The target is the arsenic resistance operon repressor ArsR from Actinomycetes.

Target sequence: MVREPLGEEAAAELARMFKALSDPVRLRLLSLIASYEGGEACVCDLTGPFDVSQPTISHHLKVLREAGLVGSERRGTWVYYWVLPAALAKLSALLQAGAVPAGAVPAGAGAVPAEAGA

Starting antibody Fv, numbered sequentially along each chain: VH: EVQLVQSGAEVKKPGESLKISCKGSGYTYPPPWSGWVRQMPGKGLEWMGLIRLRDMKPEYSPSFQGQVTISADKSITTAYLQWSSLKASDTAMYYCARADPTMFGAMKSWGQGTLVTVSS VL: DIVMTQTPLSSPVTLGQPASISCRSSQSLLFEEGINLLSWLQQRPGQPPRLLIYEASNRASGVPDRFSGSGAGTDFTLKISRVEAEDVGVYYCMQSLEDPYTFGGGTKVEIK

Modelled complex:
């Protein structure tokens, strides 16, 4: 079985997503948006769980949107956000396909050889 | 690849009704809205309005409020623009355009246009 | 309504030379977090509009890097660093901050 390494563009795309998620507030925002019934949340509902101002939350949402993790739509004076499932699927696929099992020991560290395939 | 395909050109007489369509395909993620833009012969672009695809609520530019009806299928693949009674001044090219949710609703996708000619 | 004023009306340019198009809005297009809700569209002869730039300075996918947008508030610029034959057409700015969305009058770019 042969797995292809990431191409340059795919790696750049995924890296932008991971960079956006490397912040505790943004991780919590993503999780909170995903938790809403109907799959979308108004920015007005997203500030309450955090000890920061709405402009600060709007900044974090901009980072998530520019990374391609959330979609948005203005409806009157408010903006609504939802998680983009295709983006999460790309992240999930990378993490699952390339995972090294816990406890595996790299070659050259005196380790037991790589175990047989699945 | 995203494609917006509009219904074909129309030649109509004043007072007739008309419904034109815009069918979308190839989306990775659904657009938040589908909009309509008019271009009168030799003129620039005019915003007509949109339909929000998540709740099916239309919003109209004031100049077009009461002049047209914007609607969409529940499948969200096709949006429509309707006139109940066409006027000669409705002669124009009509474009559909759809927002991209990662571009804060910018109009990433455009249809090929539908030429509507209204003449006696 | 937000009035969008484009200059020049026509921009004849020698092939390979730069072009610069200005767009001014009657009120600030600044929304949140430095986001200006200003787009640039290209319409080639006989074709539908095409998104070039969104949020004043972001190039849409597939748009060559010779196109750049800049500006904030009420004053925005689209630049083409080296005009090519395929760049002939009419360019529009558009605001999406307030209903109704409004377009500039257009700037025709042509090769002289």
């Amino acid at each position: 079985m042969v797995r292809e390494p990431l191409g340059e563009e795919a790696a750049a795309e995924l890296a932008r997503m991971f960079k956006a998620l490397s912040d505790p507030v943004r991780l919590r925002l993503l999780s909170l948006i995903a938790s809403y019934e109907g799959g979308e949340a108004c920015v007005c509902d997203l500030t309450g769980p955090f000890d920061v101002s709405q402009p600060t939350i709007s900044h974090h949402l901009k980072v998530l949107r520019e990374a391609g993790l959330v979609g948005s739509e203005r409806r009157g004076t408010w903006v609504y956000y939802w998680v983009l499932p295709a983006a999460l699927a790309k992240l999930s696929a990378l993490l699952q396909a390339g995972a090294v099992p816990a406890g595996a020991v790299p070659a050259g560290a005196g380790a037991v050889p790589a175990e047989a395939g699945a | 690849e995203v494609q917006l395909v509009q219904s074909g050109a129309e030649v109509k007489k004043p007072g007739e009704s008309l419904k034109i369509s815009c069918k979308g395909s190839g989306y990775t993620y659904p657009p938040p809205w589908s909009g309509w833009v008019r271009q009168m012969p030799g003129k620039g672009l005019e915003w007509m309005g949109l339909i929000r695809l998540r709740d099916m609520k239309p919003e109209y530019s004031p100049s077009f409020q009461g002049q047209v009806t914007i609607s969409a299928d529940k499948s969200i693949t096709t949006a429509y623009l309707q006139w109940s009674s066409l006027k000669a001044s409705d002669t124009a090219m009509y474009y559909c355009a759809r927002a991209d949710p990662t571009m804060f609703g910018a109009m990433k996708s455009w249809g090929q246009g539908t030429l509507v000619t209204v003449s006696s | 309504d937000i009035v969008m004023t484009q200059t020049p009306l026509s921009s004849p340019v020698t092939l390979g030379q730069p072009a610069s198009i200005s767009c001014r809005s009657s009120q600030s297009l600044l929304f949140e977090e430095g986001i200006n809700l200003l787009s640039w569209l290209q319409q080639r002869p006989g074709q539908p509009p095409r998104l070039l730039i969104y949020e004043a300075s972001n190039r849409a996918s597939g748009v060559p890097d010779r196109f750049s947008g800049s500006g904030a508030g009420t004053d925005f610029t689209l630049k083409i660093s080296r005009v090519e034959a395929e760049d002939v057409g009419v360019y529009y700015c558009m605001q999406s901050l307030e209903d109704p969305y409004t377009f500039g009058g257009g700037t025709k770019v042509e090769i002289k």

All structures and binding outcomes here come from computed models of the complex, not from measurements.

## Design 1: Leucine in CDR-H3

The first mutation is heavy-chain F104→L, replacing a ring that lies against target R65, S72 and V79. The result is a large predicted gain over the start, and the mutation is carried forward.

Leucine keeps only the R65 contact, while heavy-chain Y29 and light-chain G34 gain hydrogen bonds to target A87 and K62, respectively. The smaller side chain may let the surrounding loops settle more comfortably.

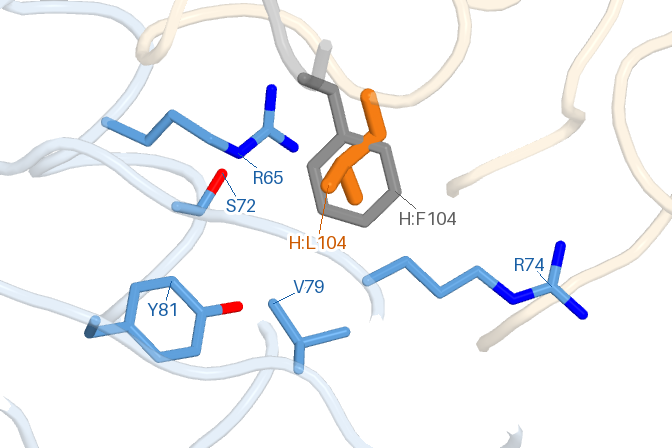
Heavy-chain F104→L near target R65, S72 and V79, with the old side chain gray, the new one orange and target residues blue. Each close-up shows one of several predicted models, with close polar atoms joined by dashes; only those that persist from model to model count as bonds in the text.

## Design 2: Two tyrosines

Heavy-chain P32→Y changes a proline resting on target E73, and light-chain E32→Y changes a glutamate hydrogen-bonded to target S58. The pair scores far below the best design so far.

The antibody cannot be placed reliably, so there are no new contacts to interpret. Either ring could be too bulky.

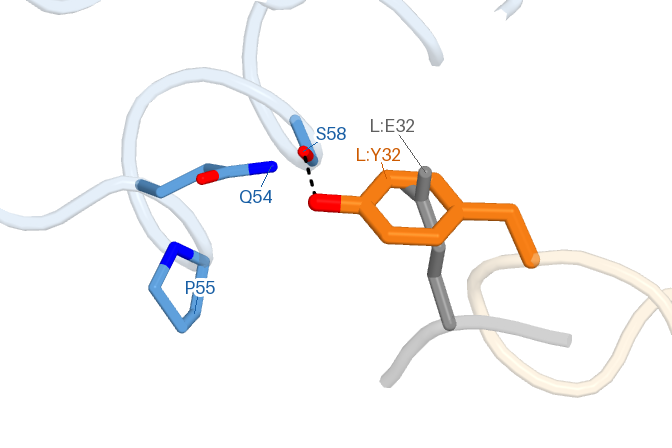
Light-chain E32→Y beside target Q54, P55 and S58.

## Design 3: Tryptophan and glutamate

Heavy-chain T102→W comes with light-chain I35→E. The threonine makes a backbone hydrogen bond with target R65, and the isoleucine touches target K62. This design is predicted to bind much worse.

No dependable binding arrangement emerges. Crowding by tryptophan is plausible, but its effect cannot be separated from the glutamate's.

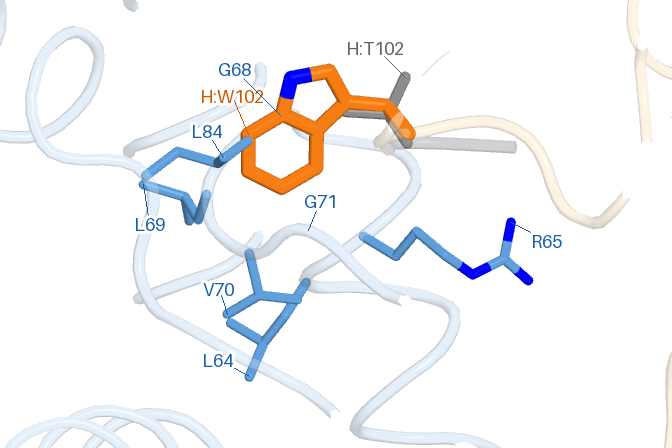
Heavy-chain T102→W, overlaid on the earlier design's pose, near target R65, G68, V70 and L84.

## Design 4: Exchanging hydrophobic side chains

Heavy-chain L104→F restores the ring where leucine touches target R65, while light-chain F31→I removes one lying against target R74 and V79. Together they give a predicted loss.

Heavy-chain F104 regains target S72 and V79, and light-chain I31 keeps only target R74. As in design 1, the ring's extra contacts seem to cost others, including the hydrogen bond to target A87, though the light-chain mutation may also contribute.

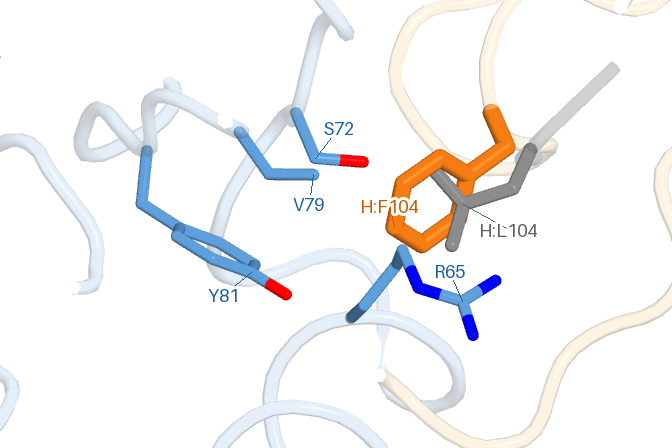
Heavy-chain L104→F among target R65, S72, V79 and Y81.

## Design 5: Tyrosine in CDR-H2

Heavy-chain R52→Y replaces an arginine that forms a salt bridge with target E73 and a hydrogen bond to the backbone of target R74. The predicted loss is large.

Tyrosine leans on target E73 but makes neither polar interaction. In this setting, simple contact probably cannot compensate for leaving the carboxylate without its partner.

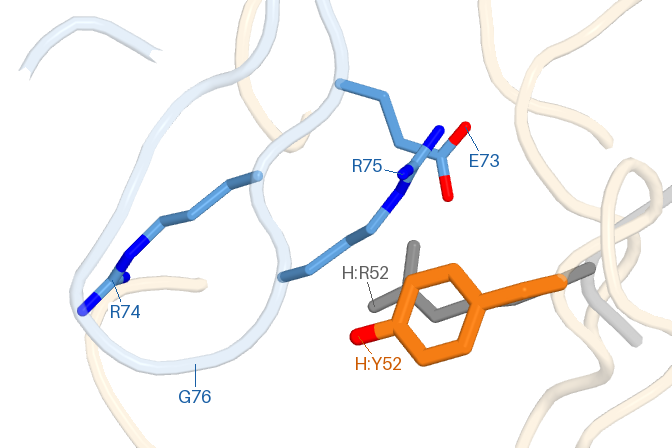
Heavy-chain R52→Y next to target E73, R74 and R75.

## Design 6: Serine and histidine

Heavy-chain R52→H changes the same arginine, alongside heavy-chain W33→S, where the tryptophan has no consistent target contact. This design scores above the best design so far, and both mutations are kept.

Histidine hydrogen-bonds to target E73 and rests against E73 and R75, while serine just grazes E73. Heavy-chain P32 and R54 now reach target W82. Removing bulk while retaining a polar partner for target E73 may improve the fit.

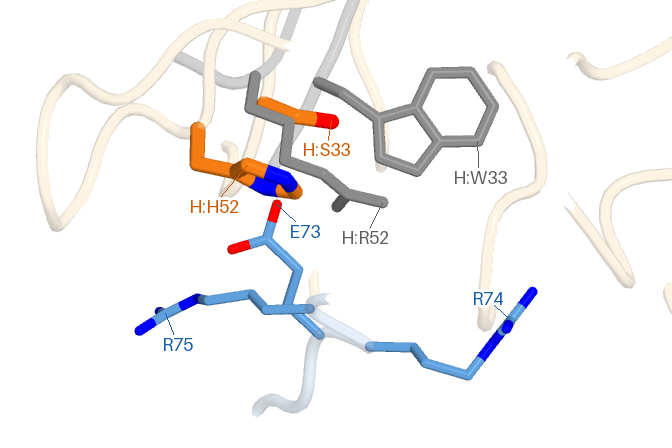
Heavy-chain R52→H and W33→S with target E73, R74 and R75.

## Design 7: Tyrosine and aspartate

Heavy-chain T102→Y enlarges a residue that lightly touches target R65, G68, V70 and L84. Light-chain E55→D shortens an acid near the like-charged target E66. Predicted binding is much worse.

Tyrosine lies against target R65, and aspartate has no lasting contact. The ring may be too large for its site, or the shorter acid may fall out of reach of target R65.

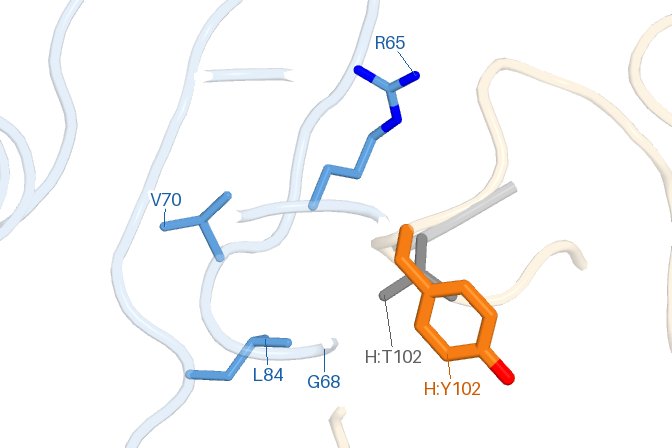
Heavy-chain T102→Y near target R65, G68, V70 and L84.

## Design 8: Small polar residues

Heavy-chain Y29→S removes a ring resting on target L84, A86 and A87, and light-chain F31→D removes another on target R74 and V79. Heavy-chain D55→T changes a residue that only brushes target R75. The combination brings a predicted gain and becomes the best design so far.

All three new residues make only glancing contact. Heavy-chain L104, however, shifts from target R65 onto S72, E73 and V79. The benefit may therefore come from better seating against the target's strands, with no single mutation identifiable as the cause.

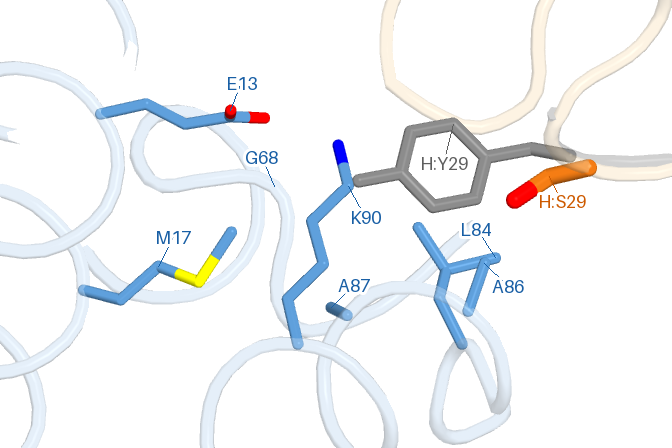
Heavy-chain Y29→S beside target L84, A86 and A87.

## Design 9: Changing charges

Heavy-chain S33→R joins light-chain E32→S and E33→Q. The old serine grazes target E73, and light-chain E32 grazes target Q54 and T77. Light-chain E33 sits against target V43, S58 and Y81, hydrogen-bonding to the last two. The design scores far below the best design so far.

Arginine forms a salt bridge with target E73, and the new serine brushes target R74. Glutamine loses target V43 and the hydrogen bond to S58. That loss, or renewed bulk at heavy-chain 33, may outweigh the added salt bridge.

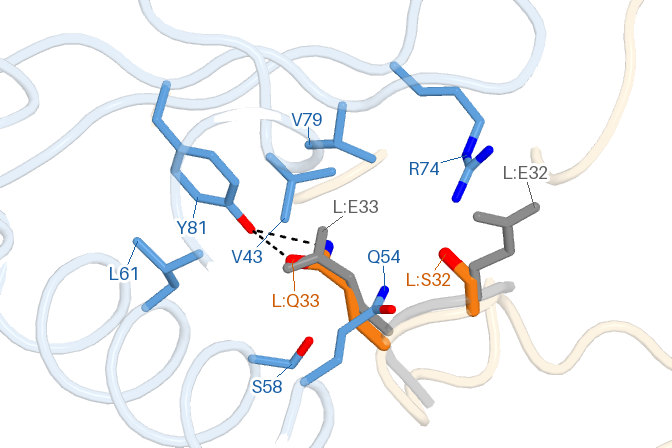
Light-chain E33→Q and E32→S near target V43, S58, R74 and Y81.

## Design 10: Two rings and an acid

Heavy-chain H52→F and L104→F accompany light-chain I35→D. Beforehand, histidine hydrogen-bonds to target E73, leucine contacts target S72, E73 and V79, and isoleucine skims target R65. Predicted binding is about unchanged, and the mutations are not kept.

Heavy-chain F52 rests on target E73 and R75, and heavy-chain F104 on target R65 and V79. Aspartate forms salt bridges with target K62 and R65, though near the acidic E66. These bridges may offset costs from the rings.

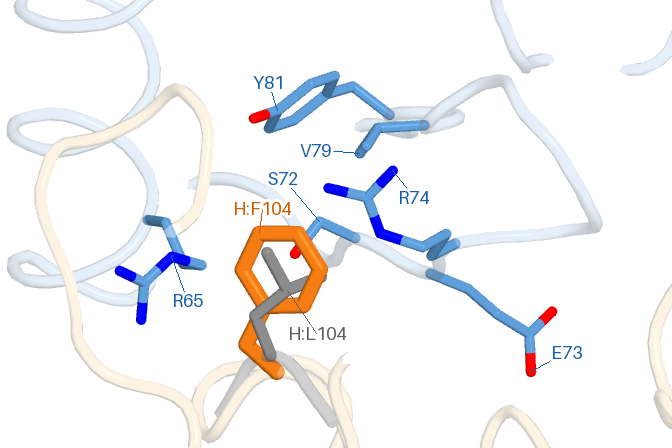
Heavy-chain L104→F with target R65, S72, E73 and V79.

## Design 11: A ring at heavy-chain 54

Heavy-chain R54→Y replaces an arginine that forms a salt bridge with target E40 and lies on target W82, close to the positive R75. A large predicted loss follows.

Tyrosine still touches target W82 and even hydrogen-bonds to it. The missing charge pair with target E40 is the likely problem.

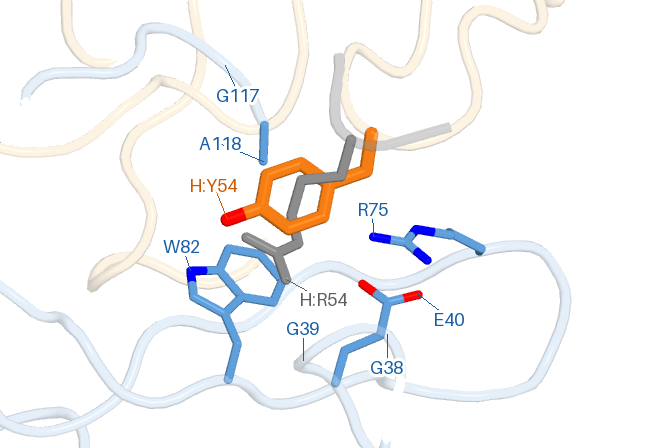
Heavy-chain R54→Y among target E40, R75 and W82.

## Design 12: Close chemical relatives

The mutations are heavy-chain T28→S, heavy-chain L104→I and light-chain E32→D. Threonine skims target A86, leucine contacts target S72, E73 and V79, and glutamate brushes target Q54 and T77. The design scores about level with the best design so far, which stays.

Serine and aspartate keep the same faint contacts, while isoleucine rests on target R65. Heavy-chain 104 appears to accept either aliphatic shape.

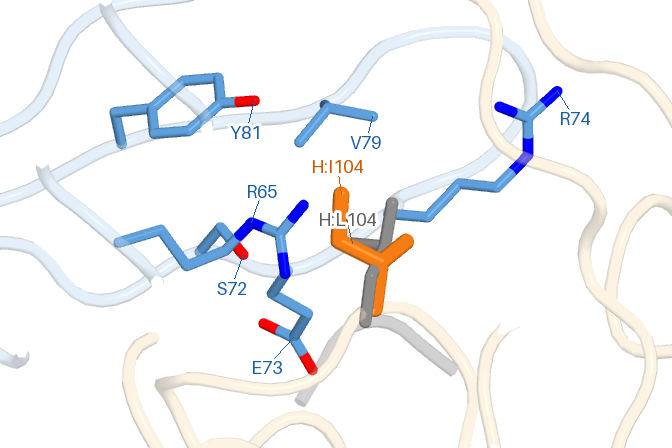
Heavy-chain L104→I near target R65, S72, E73 and V79.

## Design 13: Two serines

Heavy-chain R54→S removes the partner of target E40 and W82. Heavy-chain P101→S changes a proline that touches target L84 and shares a backbone hydrogen bond with target S72. The pair is predicted to bind far worse.

Heavy-chain S54 hydrogen-bonds to target R75, while heavy-chain S101 keeps the backbone bond and contacts target G71 and W82. Design 11 suggests the lost salt bridge matters, though losing proline's rigidity could too.

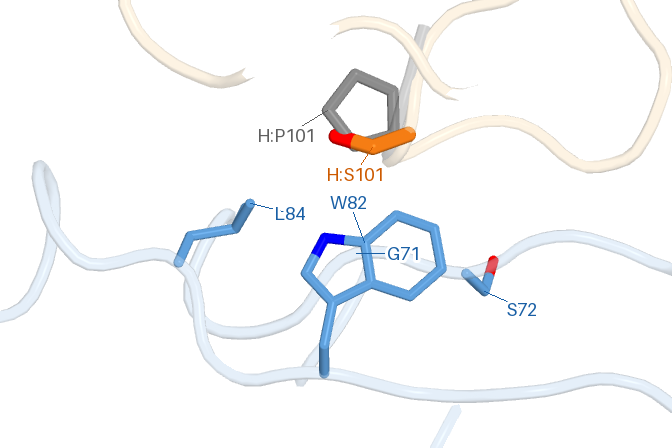
Heavy-chain P101→S beside target G71, S72, W82 and L84.

## Design 14: Arginine and glutamine

Heavy-chain T28→R alters a residue grazing target A86, and light-chain E32→Q one grazing target Q54 and T77. The prediction hardly moves, and neither is carried forward.

Arginine forms a salt bridge with target E13 but approaches the positive K90, and glutamine hydrogen-bonds to the target T77 backbone. Such peripheral bonds may add little because water competes for them.

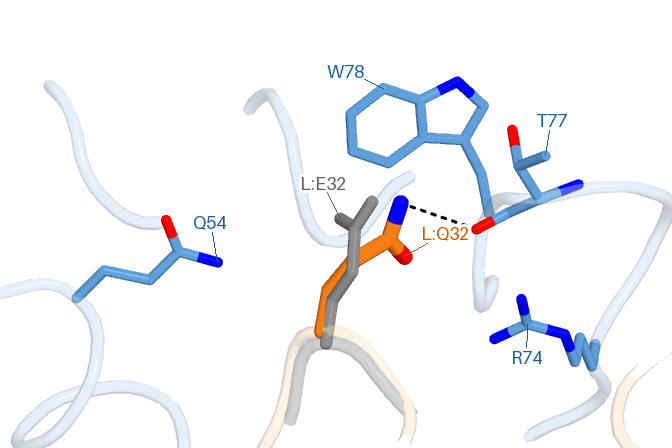
Light-chain E32→Q with target Q54, R74, T77 and W78.

## Design 15: Leucine in CDR-H1

Heavy-chain P32→L replaces the proline lying against target E73 and W82. It scores far below the best design so far.

Leucine keeps only target W82, and heavy-chain L104 loses target S72, although other contacts appear. Proline's compact, rigid ring probably holds the loop in a shape suited to this surface.

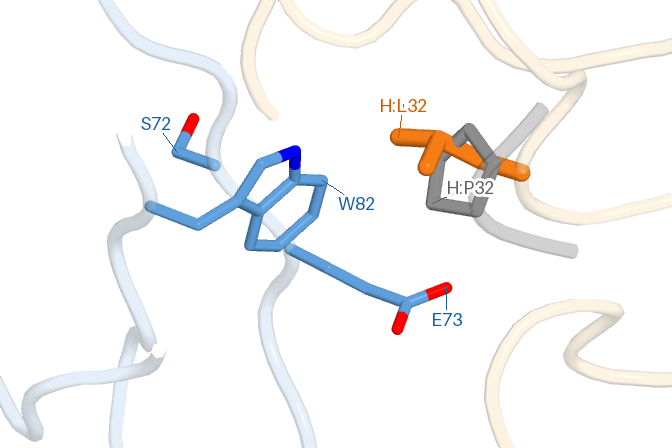
Heavy-chain P32→L next to target S72, E73 and W82.

## Design 16: Revisiting heavy-chain 52

Heavy-chain H52→R restores arginine where histidine hydrogen-bonds to target E73. There is no clear predicted gain or loss, so histidine stays.

Arginine forms a salt bridge with target E73 and bonds to the R74 backbone, but sits near the positive R75. Either residue seems adequate, which hints that heavy-chain W33→S supplies much of the gain in design 6.

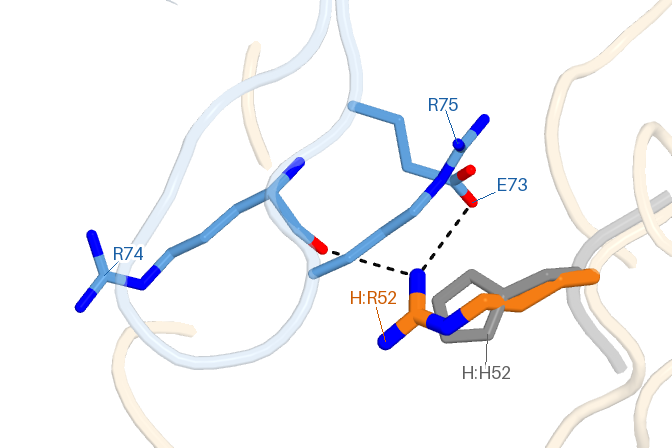
Heavy-chain H52→R beside target E73, R74 and R75.

## Design 17: Asparagines and tryptophan

Heavy-chain H52→N and L104→N change the residues contacting target S72, E73 and V79. Light-chain L97→W enlarges a residue with a backbone hydrogen bond to target R74. The outcome is a large predicted loss.

The modelled complex is too uncertain for its contacts to explain why.

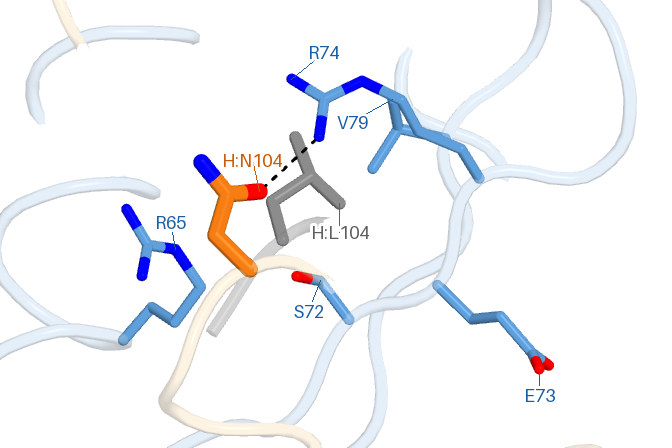
Heavy-chain L104→N near target S72, E73 and V79.

## What ArsR wants from a binder

Design 8 is the overall best and is predicted to bind far better than the start, with a confidently modelled interface. It carries heavy-chain Y29→S, W33→S, R52→H, D55→T and F104→L, plus light-chain F31→D.

Final sequence: VH: EVQLVQSGAEVKKPGESLKISCKGSGYTSPPPSSGWVRQMPGKGLEWMGLIHLRTMKPEYSPSFQGQVTISADKSITTAYLQWSSLKASDTAMYYCARADPTMLGAMKSWGQGTLVTVSS VL: DIVMTQTPLSSPVTLGQPASISCRSSQSLLDEEGINLLSWLQQRPGQPPRLLIYEASNRASGVPDRFSGSGAGTDFTLKISRVEAEDVGVYYCMQSLEDPYTFGGGTKVEIK

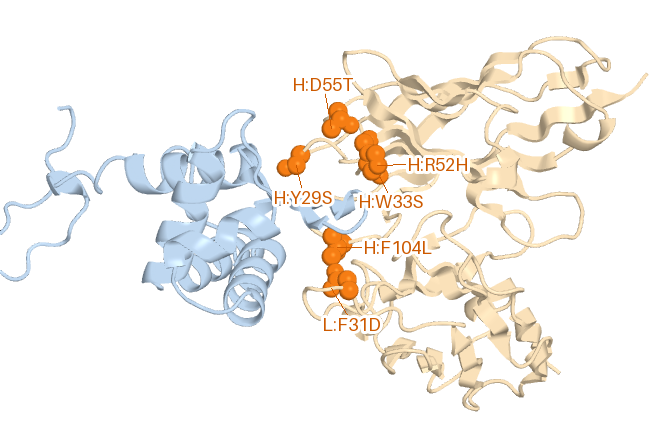
The whole final complex, with the target pale blue, the binder pale orange and side chains that differ from the start as orange spheres.

The predictions favor compact residues against the target's strands. On the heavy chain, that means proline at 32 against target E73 and W82, histidine or arginine at 52 to bond with target E73, and leucine or isoleucine at 104. Heavy-chain 54 is best left as arginine, paired with target E40. Small polar residues at heavy-chain 29 and 33 and light-chain 31 are also favored, though only tested in combinations.

Heavy-chain P101 and T102 and light-chain L97 provide backbone hydrogen bonds with target S72, R65 and R74, respectively. Glutamate appears to suit light-chain 33, bonding to target S58 and Y81, and light-chain 55, pairing with target R65.

The predictions argue against bulky residues at heavy-chain 32, tyrosine at heavy-chain 52 or 54, and, less directly, large rings at heavy-chain 102. They reward a well-seated central interface more than additional contacts at its edges.